Designing a minibinder for GspH

The target is general secretion pathway protein GspH from Hyphomicrobiales.

Target sequence: MLAMALIALVAALALPRARPIDGGAALRAKAYETAALLRADRDAARRVNREVASVVDFSSRRIASGSARTAVGLPDGIAMRLSADRFSGFRFFPDGRSSGGRLTLDAGGGRTLTLKVDRLTSAVEIRAAERDLQ

Starting minibinder: SENELLAKAIKPILNILQRLAKEAIGKSKSYRFRVASKVQMVISIAKKMEKAEKDPKMKKALKAFIERAERIFDFIDEND

A model of the two together, with the target as the first chain:
Amino acid sequence: MLAMALIALVAALALPRARPIDGGAALRAKAYETAALLRADRDAARRVNREVASVVDFSSRRIASGSARTAVGLPDGIAMRLSADRFSGFRFFPDGRSSGGRLTLDAGGGRTLTLKVDRLTSAVEIRAAERDLQ
Amino acid sequence: SENELLAKAIKPILNILQRLAKEAIGKSKSYRFRVASKVQMVISIAKKMEKAEKDPKMKKALKAFIERAERIFDFIDEND
Repeated sequence: MLAMALIALVAALALPRARPIDGGAALRAKAYETAALLRADRDAARRVNREVASVVDFSSRRIASGSARTAVGLPDGIAMRLSADRFSGFRFFPDGRSSGGRLTLDAGGGRTLTLKVDRLTSAVEIRAAERDLQ
Repeated sequence: SENELLAKAIKPILNILQRLAKEAIGKSKSYRFRVASKVQMVISIAKKMEKAEKDPKMKKALKAFIERAERIFDFIDEND
């Protein structure tokens, strides 16, 4: 038999299932929680003079802090997409730079919020524009 | 032998991902987003499998799968 992990891979391909319950309200709250997590990790990297990573775990629908034992969990109604280097998340360096990229949260019906992390400054910005590419 | 079955399943799974990505290009932005999100979920699971895998041959096969799946994601991302 194929492993349970393979079954999970096939199940992840099943479309479309996720339906937002009250995606609009949860979307904004989760975006702000995630931004706070990212900013805390950014600040921690400078403070401890080491690389700190915020990890996006798509299979568990969580964004995990690299500096604290905290995470942001996304409800079933919110999908996410990460446009970044091959690392699954954001790395913050002690010099104030980051790996950069964007994490987009989608509540369905075209409602999206994008968290952009600047590669040079590590600034974390929440944008509501529908089609923002870097 | 579980690894042998997985190794044989990798190519069909990649073909499914490729077909989904190609078909998504002609769909709505919301649909394309959802497909891209699912491809990243598959990548996430594969990365966990690769990290836990102890057989060097299977670990290499999983790395190749991940690389291909990431290119499939890039295809969707480039066409958004």

Every structure and binding outcome here is a computed prediction, and none has been tested by experiment.

1. The predicted effect of S44L and K47N on binding is severely detrimental. In the parent sequence (the best design so far), the binder's Ser44 rests against the target's Phe58, while its Lys47 hydrogen bonds to the backbone of target Arg86. The candidate finds no reliable docking position. Leucine may crowd a snug site, or asparagine may fall short of that backbone.

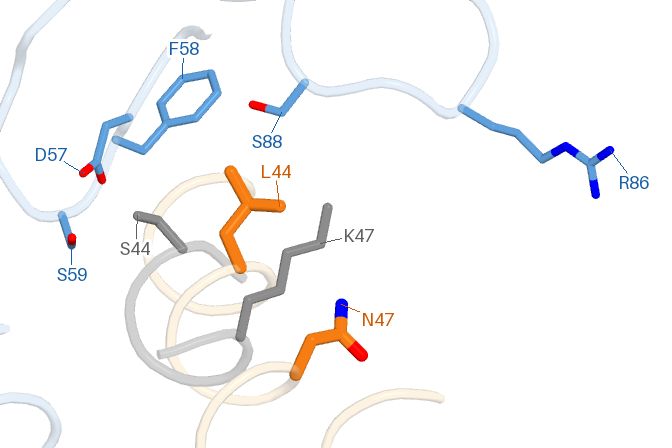
S44L and K47N near target Phe58 and Arg86, with old side chains in gray, new ones in orange and target residues in blue. Only one of the repeated predictions is pictured each time, with dashes for its possible hydrogen bonds; the discussion ignores those that don't recur across predictions.

2. With F33L and D74N, predicted binding weakens. The binder's Phe33 lies across the target's strands, touching Ala79, Met80, Arg81, Thr104 and Asp106, and leucine gives up Ala79 and Met80. Neutral Asn74 loses the aspartate's salt bridge to target Arg86, and the binder's Lys47 and Glu70 let go of that residue too. New contacts from the binder's first helix apparently fail to compensate.

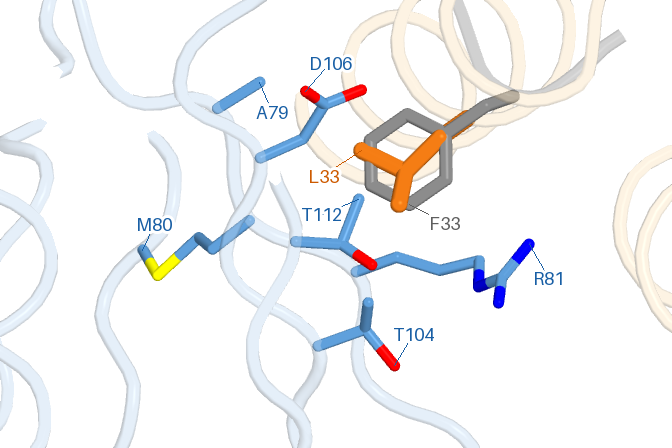
F33L beside target Ala79, Met80, Arg81, Thr104 and Asp106.

3. The next candidate combines L20K and K29Q, which hurt predicted binding. The binder's Lys20 still touches target Leu13 and adds Ala14, but it brings a charge to a greasy surface, a plausible cost. Its Lys29 only grazes target Glu130 and Arg131, and glutamine there makes no lasting contact.

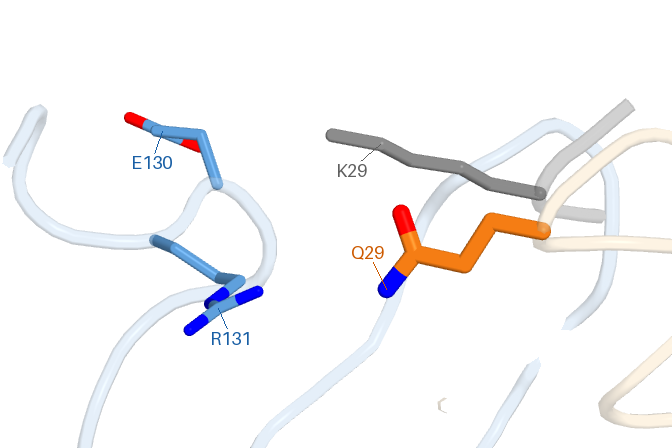
K29Q near target Glu130 and Arg131.

4. Setting K29E and D74N against the parent sequence gives the parent a large predicted advantage. No dependable bound structure emerges. The swaps reverse the binder's charge near target Glu130 and Arg131 and remove the acid that pairs with target Arg86. D74N has now appeared in two weaker candidates, though never alone.

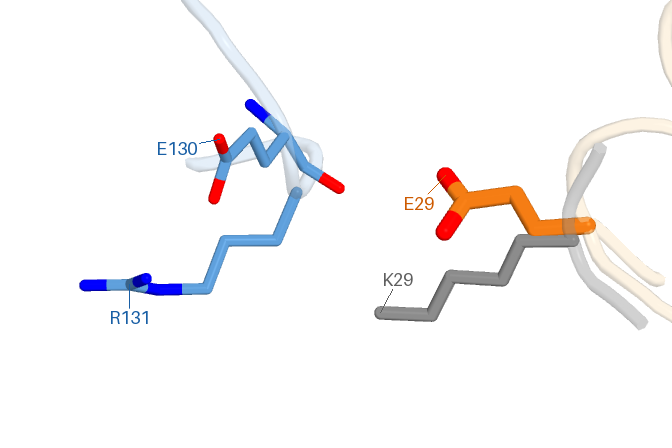
K29E near target Glu130 and Arg131.

5. Carrying R32Y and A36Q, the binder is predicted to underperform the parent sequence badly, and its placement becomes uncertain. Its Arg32 has no regular partner on the target, but its Ala36 sits directly against target Arg81. A methyl group allows a close approach that a longer glutamine may obstruct.

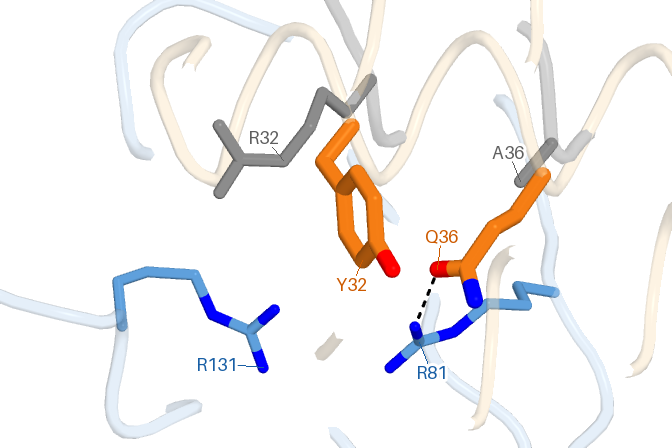
A36Q and R32Y with target Arg81 and Arg131.

6. The modelled effect of E2S and S37N is favorable, and both swaps enter the parent sequence. Binder position 2 only brushes the start of the target chain before and after. In the binder's second helix, Asn37 keeps the serine's hydrogen bond to the backbone of target Met80. The binder's Ala9 and Ile16 gain contacts with target Ile7 and Val10, so better seating of the first helix may explain the gain.

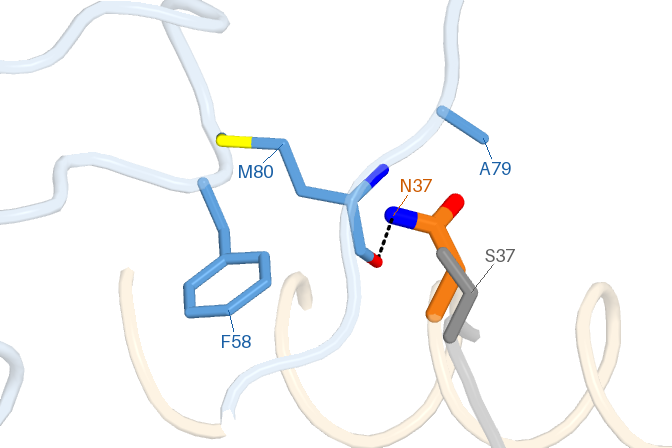
S37N beside target Phe58, Ala79 and Met80.

7. With F65W and D74Y, predicted binding falls sharply. The binder's Trp65 loses the phenylalanine's faint contact with target Leu6. Its Tyr74 trades the salt bridge to target Arg86 for hydrogen bonds to the backbone of target Ala84 and Asp85. The binder shifts, gaining some hydrophobic contacts but leaving target Ile7 and Val10, perhaps to accommodate the larger rings.

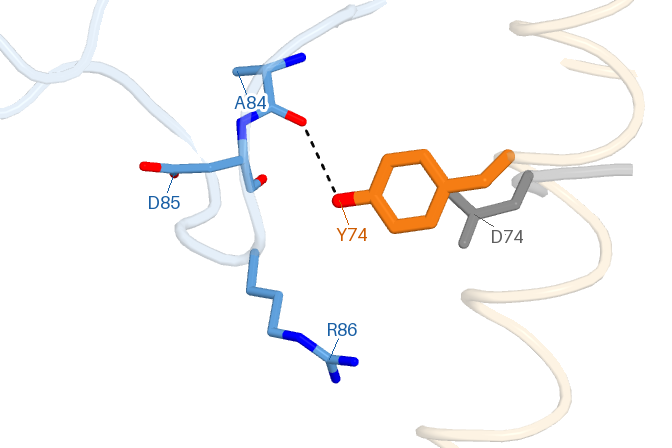
D74Y beside target Ala84, Asp85 and Arg86.

8. Next come K38V and M41K, which harm computed binding. The binder's Lys38 is long enough to touch target Leu13 and Pro16, whereas valine reaches only Leu13. Its Met41 spans target Leu9 and Phe58, and lysine retains only Phe58. The binder's Ile13 and Ile45 also lose contacts. A shorter side chain and a new charge probably suit this hydrophobic stretch poorly.

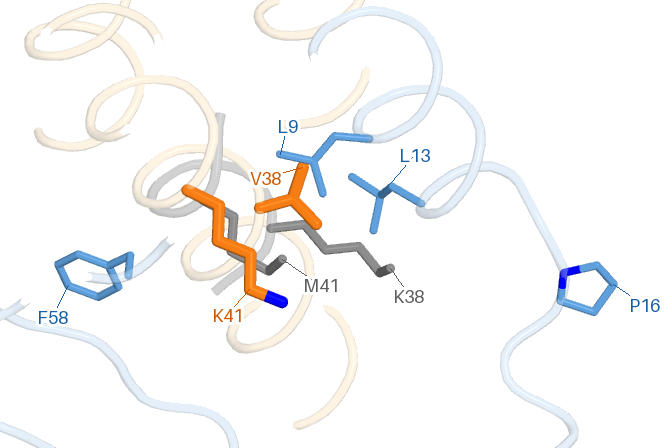
K38V and M41K with target Leu9, Leu13, Pro16 and Phe58.

9. Comparing F33N and I43H with the parent sequence, the predicted advantage goes to the candidate, which becomes the new parent. The binder's Asn33 replaces broad aromatic packing with hydrogen bonds to target Arg81 and Asp106, a sensible match for charged neighbors that leucine could not offer. Its His43 meets target Phe87, where isoleucine had no steady partner. The binder also shifts, losing some first-helix contacts while its Ser30 bonds to target Asp106 and its Arg34 to the backbone of target Gly77. Either swap could drive the gain.

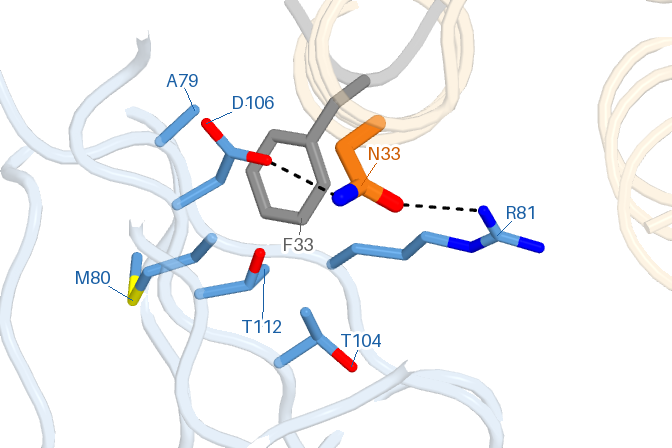
F33N beside target Arg81, Thr104 and Asp106.

10. With I16A and R34K in place, the binder is predicted to perform like the parent sequence, which is retained. Its Ala16 no longer reaches target Leu13. Its Lys34 drops the arginine's packing on target Ala79 and its hydrogen bonds to the backbone of target Gly77 and Asp106. Those contacts seem dispensable, although a new one between binder Leu5 and target Leu6 may offset the loss.

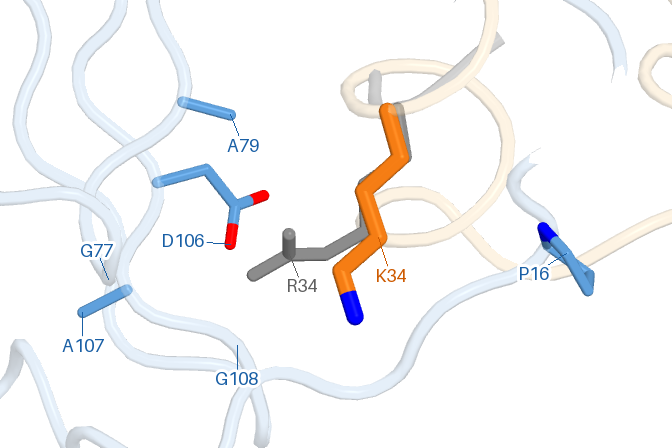
R34K near target Gly77, Ala79 and Asp106.

11. The computed effect of L17D and I45F is strongly unfavorable. The binder's Leu17 packs against target Leu13, which aspartate scarcely contacts. Its Phe45 still meets target Leu9, as isoleucine does, but binder Arg34 and Lys38 lose hydrogen bonds to the target's backbone. An acid facing a hydrophobic helix is a likely liability, and the bulky ring may add strain.

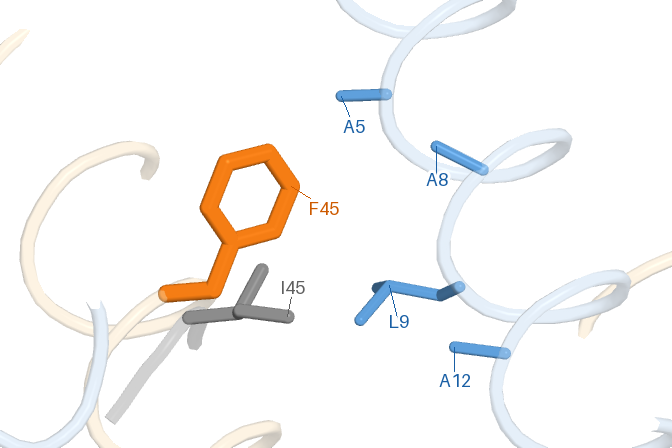
I45F beside target Ala5, Ala8, Leu9 and Ala12.

12. With Q40E and I76M, expected binding drops steeply, leaving no trustworthy model of the complex. The binder's Gln40 packs against target Phe58 and Leu82 and hydrogen bonds to the Leu82 backbone. Glutamate has a similar shape but lacks the amide's hydrogen bond donor and brings a charge into this nonpolar spot. That seems the likelier problem, since binder Ile76 only skims target Arg81.

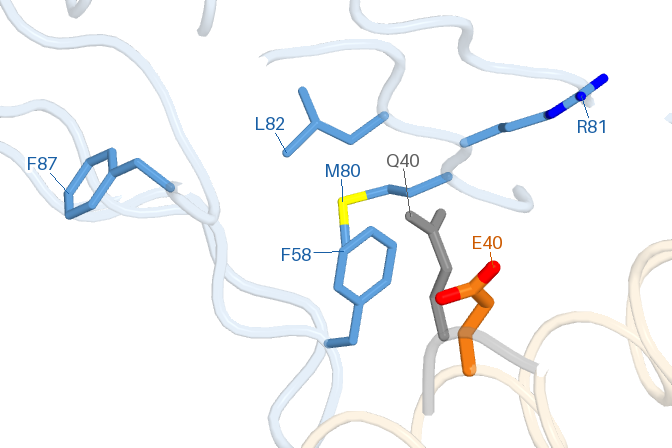
Q40E among target Phe58, Met80, Leu82 and Phe87.

13. Another candidate pairs S30K with N37S, which greatly hurts predicted binding. The binder's Ser30 hydrogen bonds to target Asp106, while lysine merely brushes it despite the complementary charge. Returning binder position 37 to serine preserves the bond to the target's Met80 backbone but loses packing on Ala79 and Met80. Binder Asp77 also parts from target Arg102. Precise fit seems to matter along these strands.

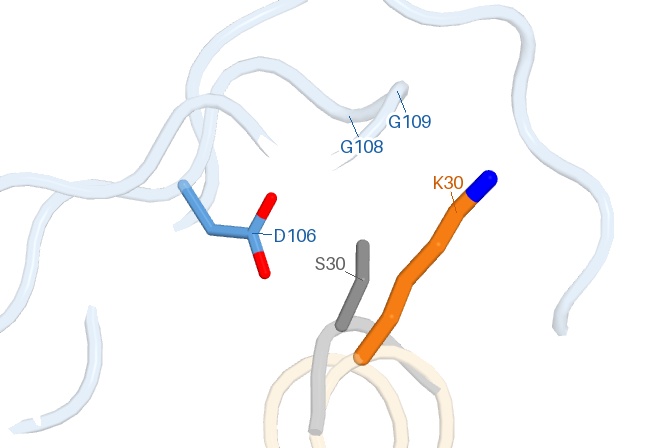
S30K near target Asp106, Gly108 and Gly109.

14. Between the parent sequence and a candidate with L6A and A36P, predictions heavily favor the parent. The candidate cannot be placed with confidence. Shortening binder Leu6 removes the side chain that touches target Leu2. Proline at binder position 36, opposite target Arg81, cannot donate a backbone hydrogen bond and may distort the helix that carries much of the interface.

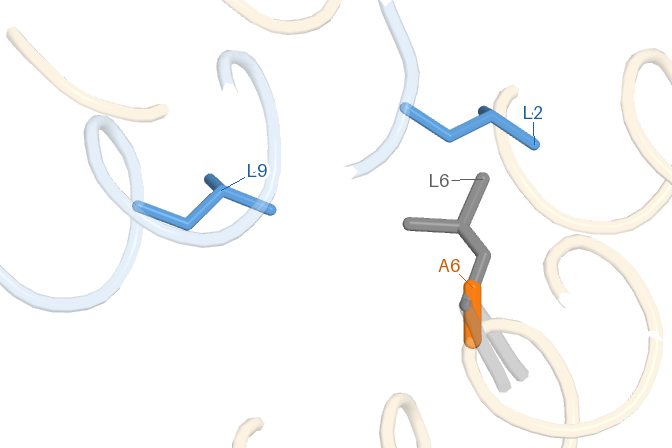
L6A laid onto the parent's pose, with target Leu2 and Leu9.

15. Given N33Q and M41F, the binder is predicted to fall far behind the parent sequence, with no convincing docked arrangement. Glutamine's extra carbon may misplace the amide that binder Asn33 presents to target Arg81 and Asp106. Alternatively, a rigid ring may not fit where flexible binder Met41 lies against target Phe58.

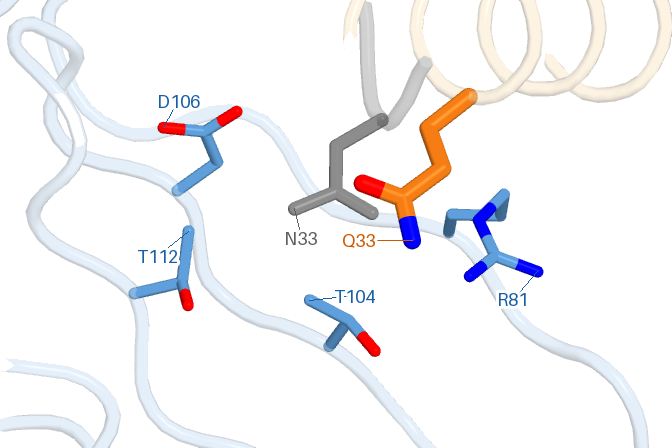
N33Q beside target Arg81, Thr104 and Asp106.

16. The predicted effect of A9L and D74I is neutral, so neither is kept. Binder position 9 touches target Leu6 as either alanine or leucine. In this parent, binder Asp74 no longer pairs with target Arg86 and only grazes Phe87, which may explain why replacing it is now tolerated. Isoleucine packs against that ring, while binder Asp77 loses its salt bridge to target Arg102.

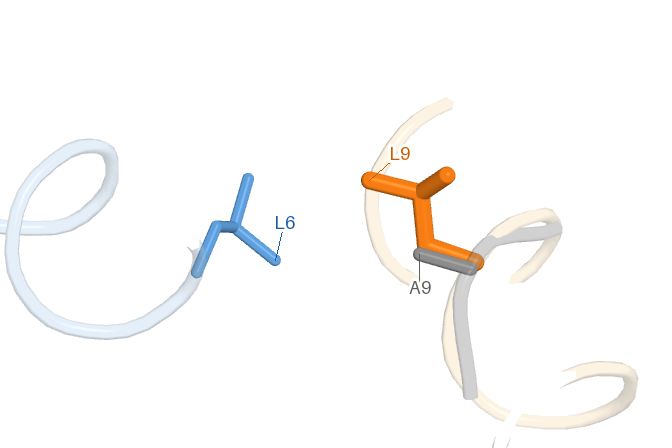
A9L beside target Leu6.

17. With R34W and D77E, predicted binding improves, and both swaps are carried forward. The binder's Trp34 abandons the arginine's backbone hydrogen bonds and settles against target Ala12 and Leu13, a nonpolar surface suited to its broad ring. Its Glu77 keeps the salt bridge to target Arg81 and the hydrogen bond to Ser83, but loses Arg102. Binder Lys38 and Met41 now pack on target Leu9 in place of binder Ile45. Better coverage of the target's helix is a plausible source of the gain.

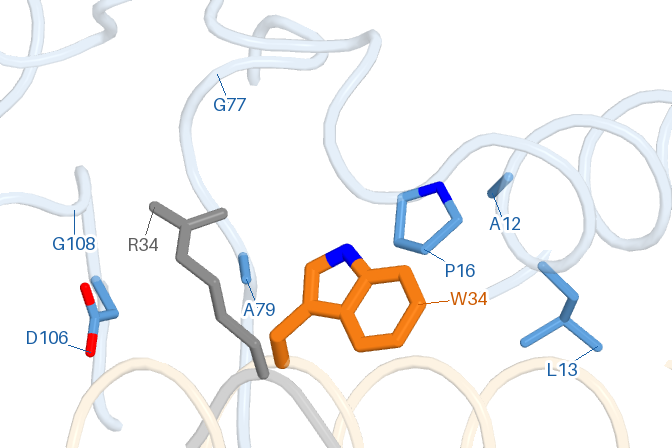
R34W with target Ala12, Leu13, Gly77 and Asp106.

18. A further candidate tests R32Q and S44T, which neither help nor hurt predicted binding and are not adopted. Binder position 32 stays on the fringe of target Arg81. The binder's Thr44 makes only glancing contact with target Phe58, where serine packs against it, and its Lys29 comes near the like-charged target Arg81. Neither difference appears to count for much.

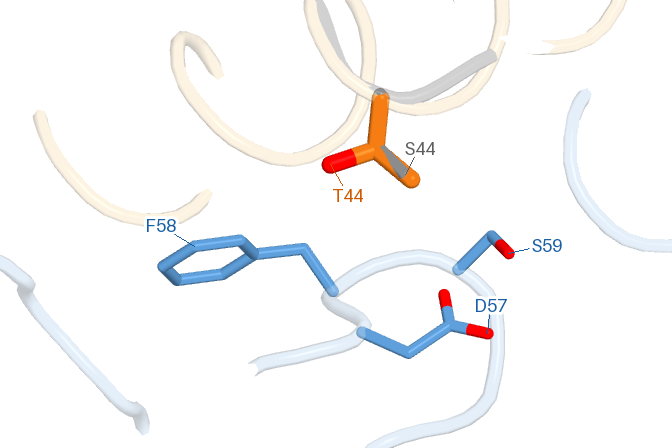
S44T beside target Asp57, Phe58 and Ser59.

The best design overall is candidate 17, which carries E2S, F33N, R34W, S37N, I43H and D77E. It has a confidently modelled interface and is predicted to bind far better than the starting design.

Final sequence: SSNELLAKAIKPILNILQRLAKEAIGKSKSYRNWVANKVQMVHSIAKKMEKAEKDPKMKKALKAFIERAERIFDFIEEND

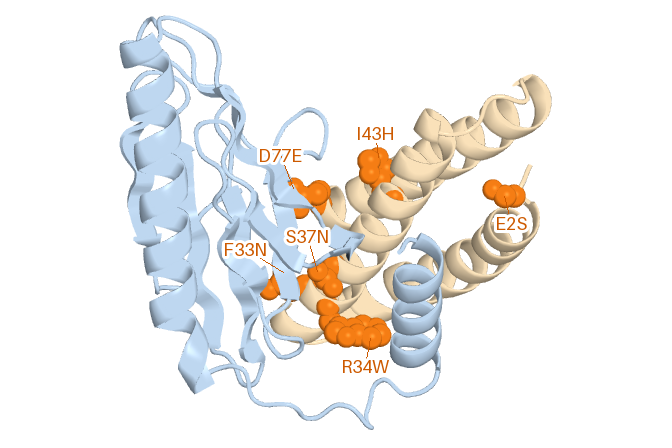
The final complex, with the target in pale blue, the binder in pale orange and side chains that differ from the start as orange spheres.

So what does this target want? Because the swaps come in pairs, lessons about single positions are inferences. The predictions favor hydrophobic cover for the target's helix from Ala3 to Leu13, supplied by the binder's Leu6, Ile13, Leu17, Trp34, Met41, Val42 and Ile45 and the long stem of Lys38.

Along the target's strands, they favor neutral polar side chains of the right length: binder Ser30 at target Asp106, Asn33 at Arg81 and Asp106, and Asn37 and Gln40 at the backbone of Met80 and Leu82. Small residues suit binder positions 36 and 44, facing target Arg81 and Phe58, and the rings of binder His43 and Phe73 meet target Phe87. Charges work best with a partner, as binder Glu77 and Asp80 have in target Arg81, and binder Lys48 has in target Asp57.

The predictions argue against new charges at binder positions 17, 20, 40 and 41, bulky residues at 36 and 44, and proline in the second helix. Above all, they favor matching each patch in size and chemistry, since extra contacts alone do not reliably improve a design.